# A nanobody against a winged helix-turn-helix protein

The target is a winged helix-turn-helix domain-containing protein from Methanolobus.

Target sequence: MDISIAILKIAMHGAKKTHIVYKANLNSTIADKYISTLEDKKLIERKENIFMTTDKGRMYEETASELMAH

Starting nanobody (VHH): QVQLQESGGGLVQAGGSLRLSCAASGRTFSLRPMGWFRQAPGKEREFVTAISRSGGATNYADSVKGRFTISRDNAKNTAYLQMNSLKPEDTAVYYCAGIARVFLDGSFYYAYWGQGTQVTVSS

Predicted structure:
């Protein structure tokens, strides 16, 4: 499973970093790297301690998941 | 292959509304994530909006947010663009397009295109 897609799914309704780390079975360093990349691409946004998948991120996640499913 | 046909374009006064349709036809599976683009004379084609296959996710260009609404009816293989509060700056040929893949930078590859429909907004 693509780590980026997993994080976007977890953060659909908001998630703290610790929740993302736990649910995606990551370590903190790897999670920071992916979250930072997703923020740079505007696929996820940070509001205080909560990460939320953006409208662009929802579109990206759904489309990528559909194409991977065949 | 998927064939796309736009309709609903025309001449409308500023402040008015139009509804564009994009019908997908063909014998193969035609349901795809869909988008709308527009191109004014002498300008590059620009993104307007996109909708996921299920209709659960949408994305809009800042210039049309709050005025345009994308929707779809999968039973009819049709996507729609409701355009309200139209401005002369919205004058363009509007194209619907089907998404074939995503890129790692968060963008989409649009592989299928309609022929376009003219929208003209008079002042």
């Amino acid at each position: 499973m693509d780590i980026s897609i997993a994080i976007l799914k977890i953060a659909m309704h908001g998630a703290k970093k610790t929740h993302i780390v736990y649910k995606a079975n990551l370590n903190s360093t790897i999670a920071d790297k992916y979250i930072s990349t997703l923020e740079d691409k505007k696929l996820i946004e940070r509001k205080e301690n909560i990460f939320m998948t953006t409208d662009k991120g929802r579109m990206y996640e759904e489309t990528a998941s559909e194409l991977m499913a065949h | 292959q998927v064939q796309l046909q736009e309709s609903g374009g025309g001449l409308v006064q500023a402040g008015g509304s139009l509804r564009l349709s994009c019908a997908a036809s063909g014998r193969t599976f035609s349901l795809r994530p869909m988008g709308w683009f527009r191109q004014a004379p002498g300008k590059e084609r620009e993104f307007v909006t996109a909708i996921s296959r299920s209709g659960g996710a949408t994305n809009y260009a800042d210039s049309v947010k709050g005025r345009f609404t994308i929707s779809r009816d999968n039973a009819k293989n049709t996507a729609y663009l409701q355009m309200n509060s139209l401005k002369p700056e919205d004058t363009a040929v509007y194209y619907c397009a089907g998404i074939a893949r995503v890129f790692l930078d968060g963008s989409f590859y649009y592989a299928y295109w309609g022929q376009g429909t003219q929208v003209t907004v008079s002042s």

The site is mostly helical and centers on target residues D55 to M68. Here the target offers nonpolar surface at M59, Y60, T63, A64, L67 and M68, alongside charged D55, K56, R58, E62 and E66. The starting binder meets it with P33 from CDR1, a largely polar stretch of CDR2, and hydrophobic V102 and F108 from CDR3.

Numbering is sequential along each chain, not an antibody scheme, and residues belong to the binder unless marked as the target's. All structures and effects on binding are computed, not measured. Each variant is built from and compared with the incumbent, the best design so far.

## 1. S52→A

Carrying S52→A in CDR2, the binder is predicted to bind about as well as the starting design. Alanine loses serine's hydrogen bond to target E62 but still rests against that residue. Elsewhere, N59 reaches target K56 and F108 leaves target T63. The hydroxyl seems dispensable, but removing it brings no gain, so serine stays.

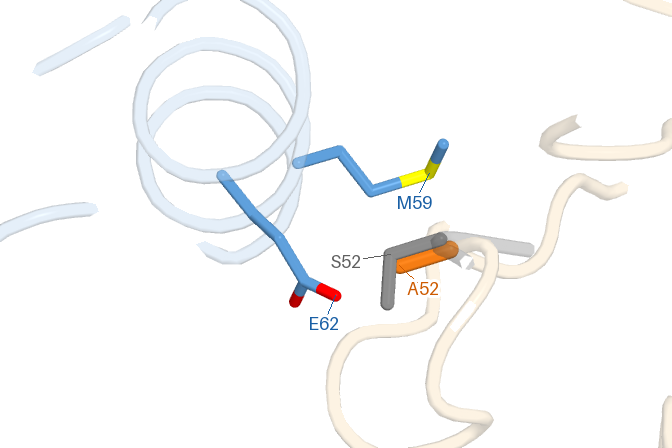
S52→A near target M59 and E62, with the old side chain gray, the new one orange and target residues blue. In every panel, a dashed line is a polar contact in that particular model; only those that persist from model to model count as bonds in the text.

## 2. G56→N and A57→N

Judged against the incumbent, the variant with G56→N and A57→N has a firmer predicted hold. N57 keeps alanine's packing against target R58 and M59 and adds a hydrogen bond to target E62, whose carboxylate suits an amide donor. N56 finds no steady partner in this model, and L104 loses its backbone hydrogen bond to target K41. The new bond may explain the gain, though neither substitution is tested alone. Both carry forward.

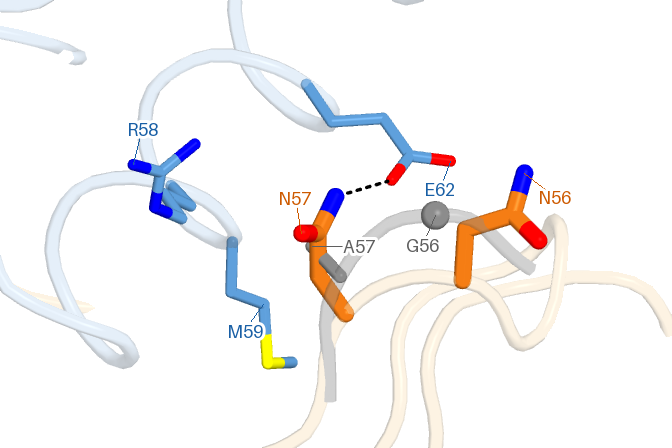
G56→N and A57→N near target R58, M59 and E62.

## 3. S52→P, S54→G and N59→L

Combining S52→P, S54→G and N59→L in CDR2 gives a predicted affinity gain. Proline trades a hydrogen bond for packing against target M59 and E62. Leucine spreads across target D55, K56 and M59, where asparagine met only K56.

Position 54 gives up its bonds to target E62, but backbone hydrogen bonds now join R53 and G54 to target E66, and G55 to target E62. Rigid proline and flexible glycine may together shape a turn that fits these glutamates. All three substitutions enter the incumbent.

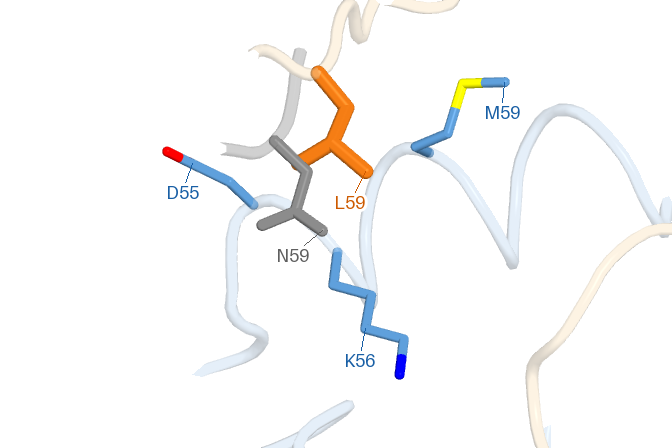
N59→L near target D55, K56 and M59.

## 4. L59→K

Taken on its own, L59→K is predicted to disfavor binding. Leucine's packing against target D55, K56 and M59 shrinks to a graze of the methionine, and F103 loses its backbone hydrogen bond to target Y60. Lysine could in principle pair with target D55, but no salt bridge appears. This patch seems to reward packing over added positive charge, and leucine stays.

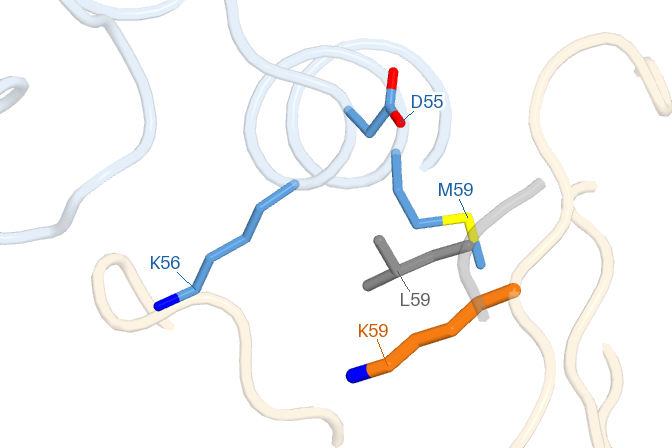
L59→K beside target D55, K56 and M59.

## 5. A50→L, N57→M and F108→I

With A50→L, N57→M and F108→I, the binder is expected to bind far worse than the incumbent. It cannot be placed reliably, so only the old contacts offer clues. Leucine may crowd target M59 where alanine fits, methionine lacks the amide suited to target E62, and isoleucine replaces a ring lying across target M59, Y60 and T63. Any of these could be responsible, and none is kept.

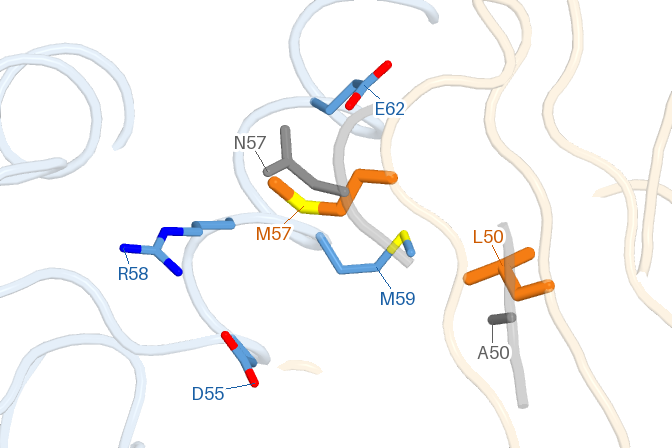
A50→L and N57→M with target D55, R58, M59 and E62.

## 6. I99→P and F108→S

The CDR3 variant with I99→P and F108→S has a much looser predicted hold than the incumbent. No dependable binding arrangement emerges. In the incumbent, both residues touch target T63, and F108 also covers target M59 and Y60. Serine probably leaves that surface exposed, while proline may distort the loop's base. Both are discarded.

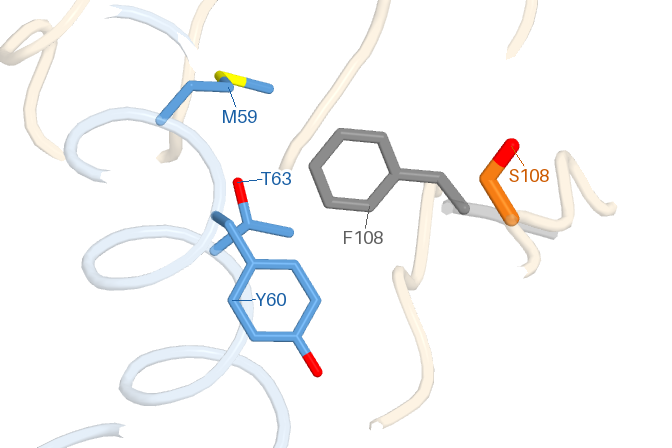
F108→S, with the variant laid onto the earlier design's pose, near target M59, Y60 and T63.

## 7. P52→R

P52→R produces a large loss of predicted affinity. Proline sits against target M59 and E62, whereas the arginine variant has no trustworthy placement. Nearby glutamates make a positive charge look attractive, but the position probably lacks room for a long side chain, and the turn may need proline's constraint. Proline stays.

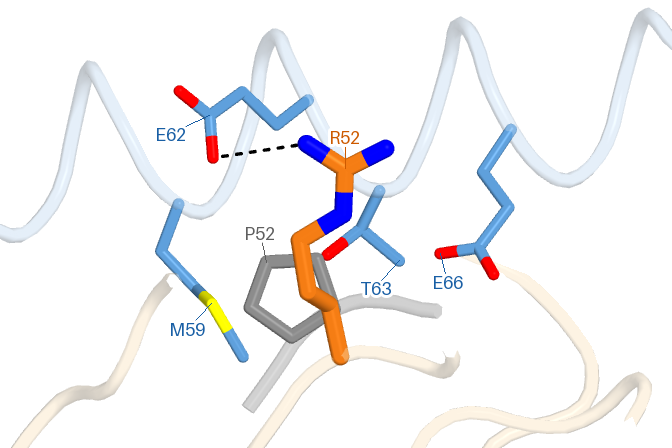
P52→R with target M59, E62, T63 and E66.

## 8. P52→S and F108→K

Taken together, P52→S and F108→K are predicted to disfavor binding strongly. The model is too uncertain to show new contacts. Both original residues lie against target M59, so polar and charged replacements plausibly strip away its nonpolar cover. Earlier designs dock with S52, which casts suspicion on the lysine without isolating it. The incumbent stands.

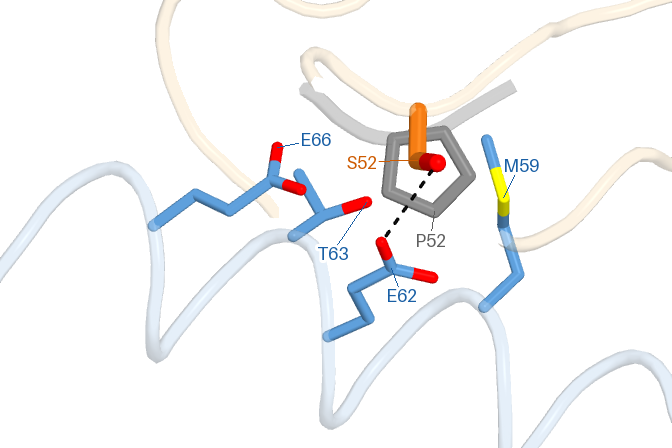
P52→S with target M59, E62, T63 and E66.

## 9. R53→I

Carrying R53→I in CDR2, the binder is predicted to bind better than the incumbent. The backbone hydrogen bond to target E66 survives, and isoleucine adds packing against the same residue. Arginine shows no salt bridge there, so little appears to be sacrificed. Glutamate has methylene groups as well as a charge, and a branched hydrocarbon may exploit them. I53 carries forward.

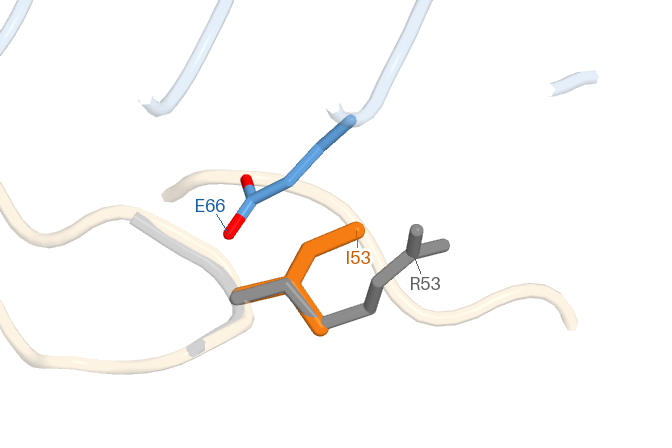
R53→I beside target E66.

## 10. N56→H and L59→Y

Against the incumbent, the modelled hold of the variant with N56→H and L59→Y is neither firmer nor looser. By now N56 touches and hydrogen-bonds to target E62, and histidine does likewise. Tyrosine covers target D55, K56 and M59 just as leucine does. The rings seem to do the same jobs without advantage, so neither is adopted.

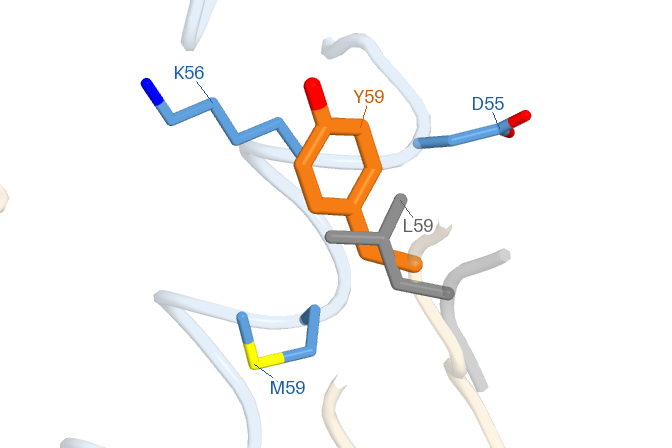
L59→Y near target D55, K56 and M59.

## 11. N56→S and F108→P

Pairing N56→S with F108→P brings a large predicted affinity loss. S56 retains only the backbone hydrogen bond to target E62. P108 merely brushes target M59, abandoning the ring's packing against target Y60 and T63, and F103 loses its backbone bond to that tyrosine. Both loops lose contacts, so the blame cannot be divided. The pair is dropped.

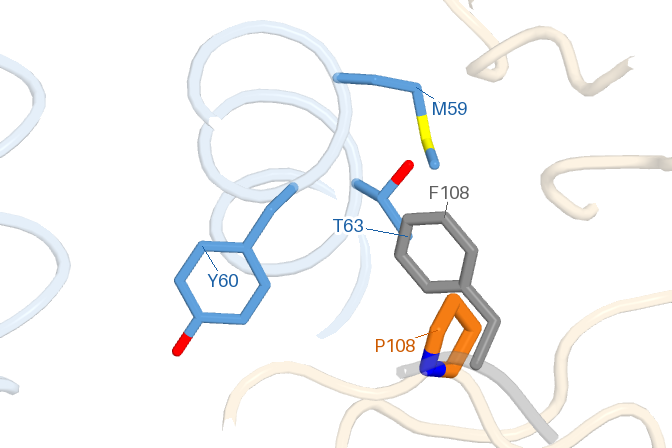
F108→P near target M59, Y60 and T63.

## 12. N57→S and V102→Y

As a pair, N57→S and V102→Y are predicted to favor binding. The smaller serine keeps the hydrogen bonds to target E62 and the contact with target R58, while also settling against target M59 and E62. In CDR3, tyrosine retains target Y60 and A64, gives up target T63 and extends to target L67 and M68. Its ring plausibly covers hydrophobic surface beyond valine's reach. Either change may contribute, and both join the incumbent.

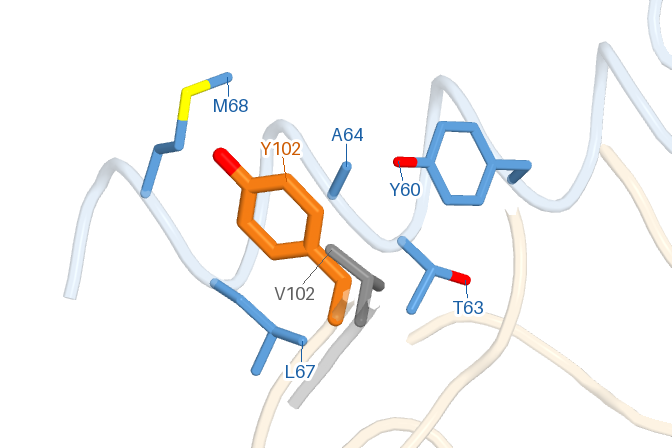
V102→Y with target Y60, T63, A64, L67 and M68.

## 13. L104→R

With L104→R in CDR3, the binder is expected to bind like the incumbent. Leucine only skims target D2 and Y60, and arginine skims that tyrosine without pairing with the aspartate. The side chain seems too peripheral for this exchange to matter. Leucine remains.

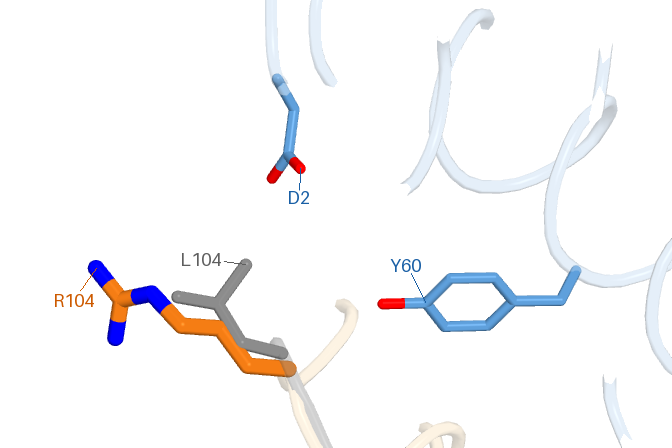
L104→R near target D2 and Y60.

## 14. I53→K

Judged against the incumbent, the I53→K variant's predicted hold is looser. The backbone hydrogen bond to target E66 persists, but the packing disappears. Lysine thus behaves like the earlier arginine, supporting the inference that nonpolar contact is worth more here than opposite charge. Isoleucine stays.

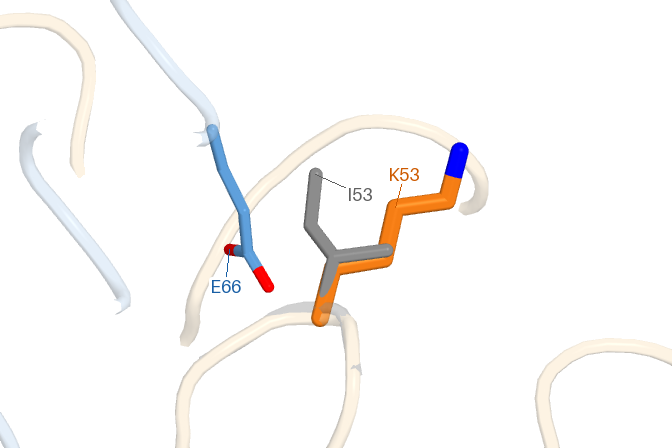
I53→K beside target E66.

## 15. P52→T and R101→H

Predicted affinity falls sharply with P52→T and R101→H. The direct contacts do not explain it: threonine still meets target M59 and E62, and position 101 hardly reaches target L67 either way. However, G55 and N56 lose their backbone hydrogen bonds to target E62, and A50 leaves target M59. Proline may therefore organize its neighbors, although an effect of histidine cannot be excluded. Neither substitution is kept.

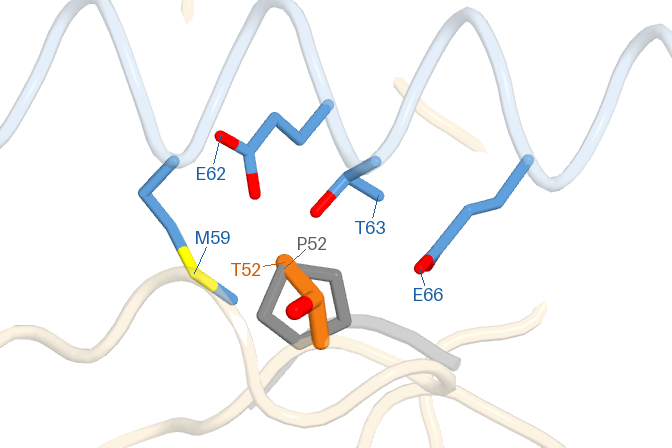
P52→T with target M59, E62, T63 and E66.

## 16. I53→V, G54→S and L59→N

Together, I53→V, G54→S and L59→N appear to disfavor binding in the prediction. Valine preserves the contacts with target E66, while asparagine loses target D55. S54 gains a hydrogen bond to target E62, but G55 and N56 lose theirs. Serine may compete for the carboxylate or reshape the turn, so a new bond need not mean a net gain. The incumbent is unchanged.

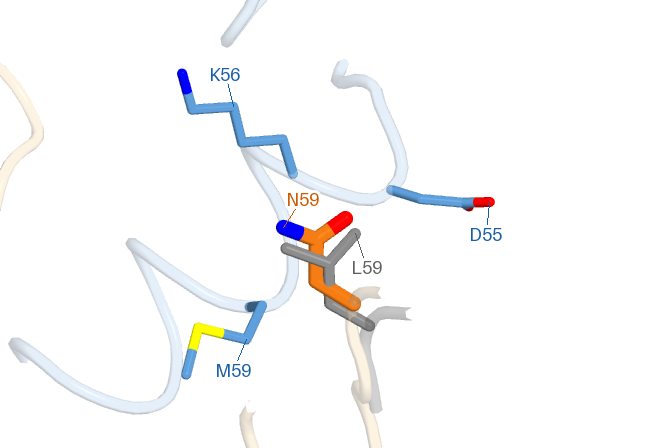
L59→N near target D55, K56 and M59.

## 17. I53→V and S57→F

Carrying I53→V and S57→F, the binder is predicted to bind far worse than the incumbent. Phenylalanine lies against target D55, R58 and M59 but loses serine's bonds to target E62. The whole binder shifts: V53 bonds to target E62 instead of E66, and P33 slides from target T63 and L67 to M59 and E62. Since valine keeps its contacts in the previous variant, the bulky ring is the likelier cause. Both are set aside.

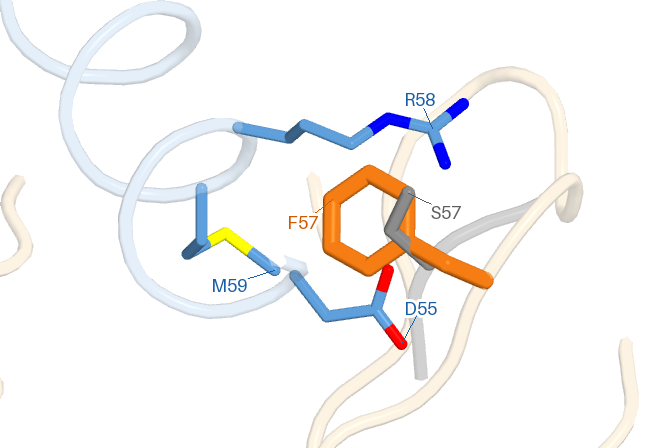
S57→F, with the old binder laid onto the new pose, near target D55, R58 and M59.

## 18. P52→R, S57→N and L104→I

The variant with P52→R, S57→N and L104→I has a far looser computed hold than the incumbent. No reliable complex emerges to replace the packing of P52 and S57 around target M59 and E62. P52→R is the leading suspect because it is damaging alone, whereas N57 belongs to earlier incumbents and position 104 is peripheral. None carries forward.

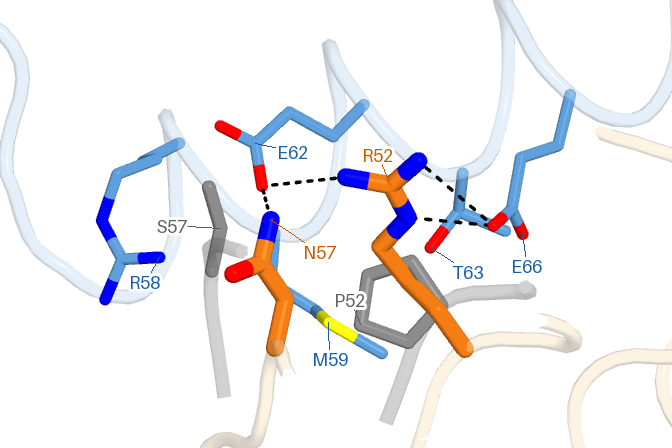
P52→R and S57→N with target R58, M59, E62, T63 and E66.

## 19. Y102→F

Y102→F leaves predicted affinity about level. Phenylalanine covers target Y60, A64, L67 and M68 as tyrosine does, suggesting that the ring does the work and the hydroxyl adds little. Tyrosine is retained.

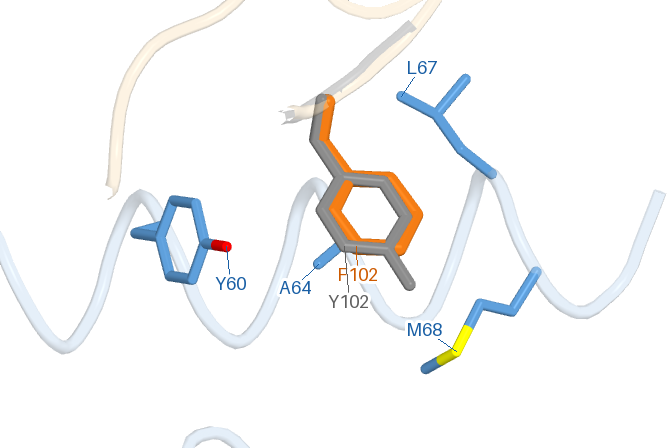
Y102→F with target Y60, A64, L67 and M68.

## What this target wants from a binder

The best design is variant 12, which carries S52→P, R53→I, S54→G, G56→N, A57→S (by way of asparagine), N59→L and V102→Y. It is predicted to bind far better than the start, with a confidently modelled interface.

Final sequence: QVQLQESGGGLVQAGGSLRLSCAASGRTFSLRPMGWFRQAPGKEREFVTAIPIGGNSTLYADSVKGRFTISRDNAKNTAYLQMNSLKPEDTAVYYCAGIARYFLDGSFYYAYWGQGTQVTVSS

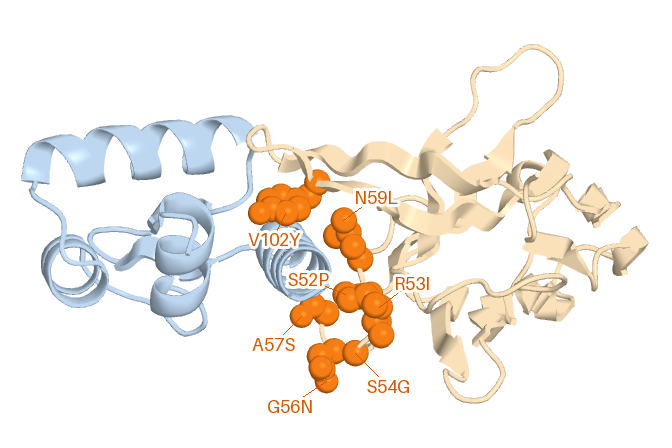
The final complex, with the target pale blue, the binder pale orange and side chains that differ from the start as orange spheres.

The predictions favor a CDR2 turn that hydrogen-bonds to target E62 and E66, largely through backbone interactions. Proline at 52 and glycine at 54 appear to support its shape. Position 56 suits a hydrogen-bonding side chain such as asparagine or histidine, 57 a small polar one, and 53 a branched hydrophobe.

They also favor covering the target's nonpolar face. A50, P52, L59 and F108 surround target M59, with tyrosine apparently tolerated in place of leucine. P33 and I99 meet target T63, F103 makes a backbone bond to target Y60, and an aromatic ring at 102 reaches target L67 and M68.

The predictions argue against positive side chains at 52, 53 and 59, despite the acidic residues nearby, and against bulk at 57. F108 is best left in place: every variant replacing it is predicted to bind far worse, although each also carries another substitution.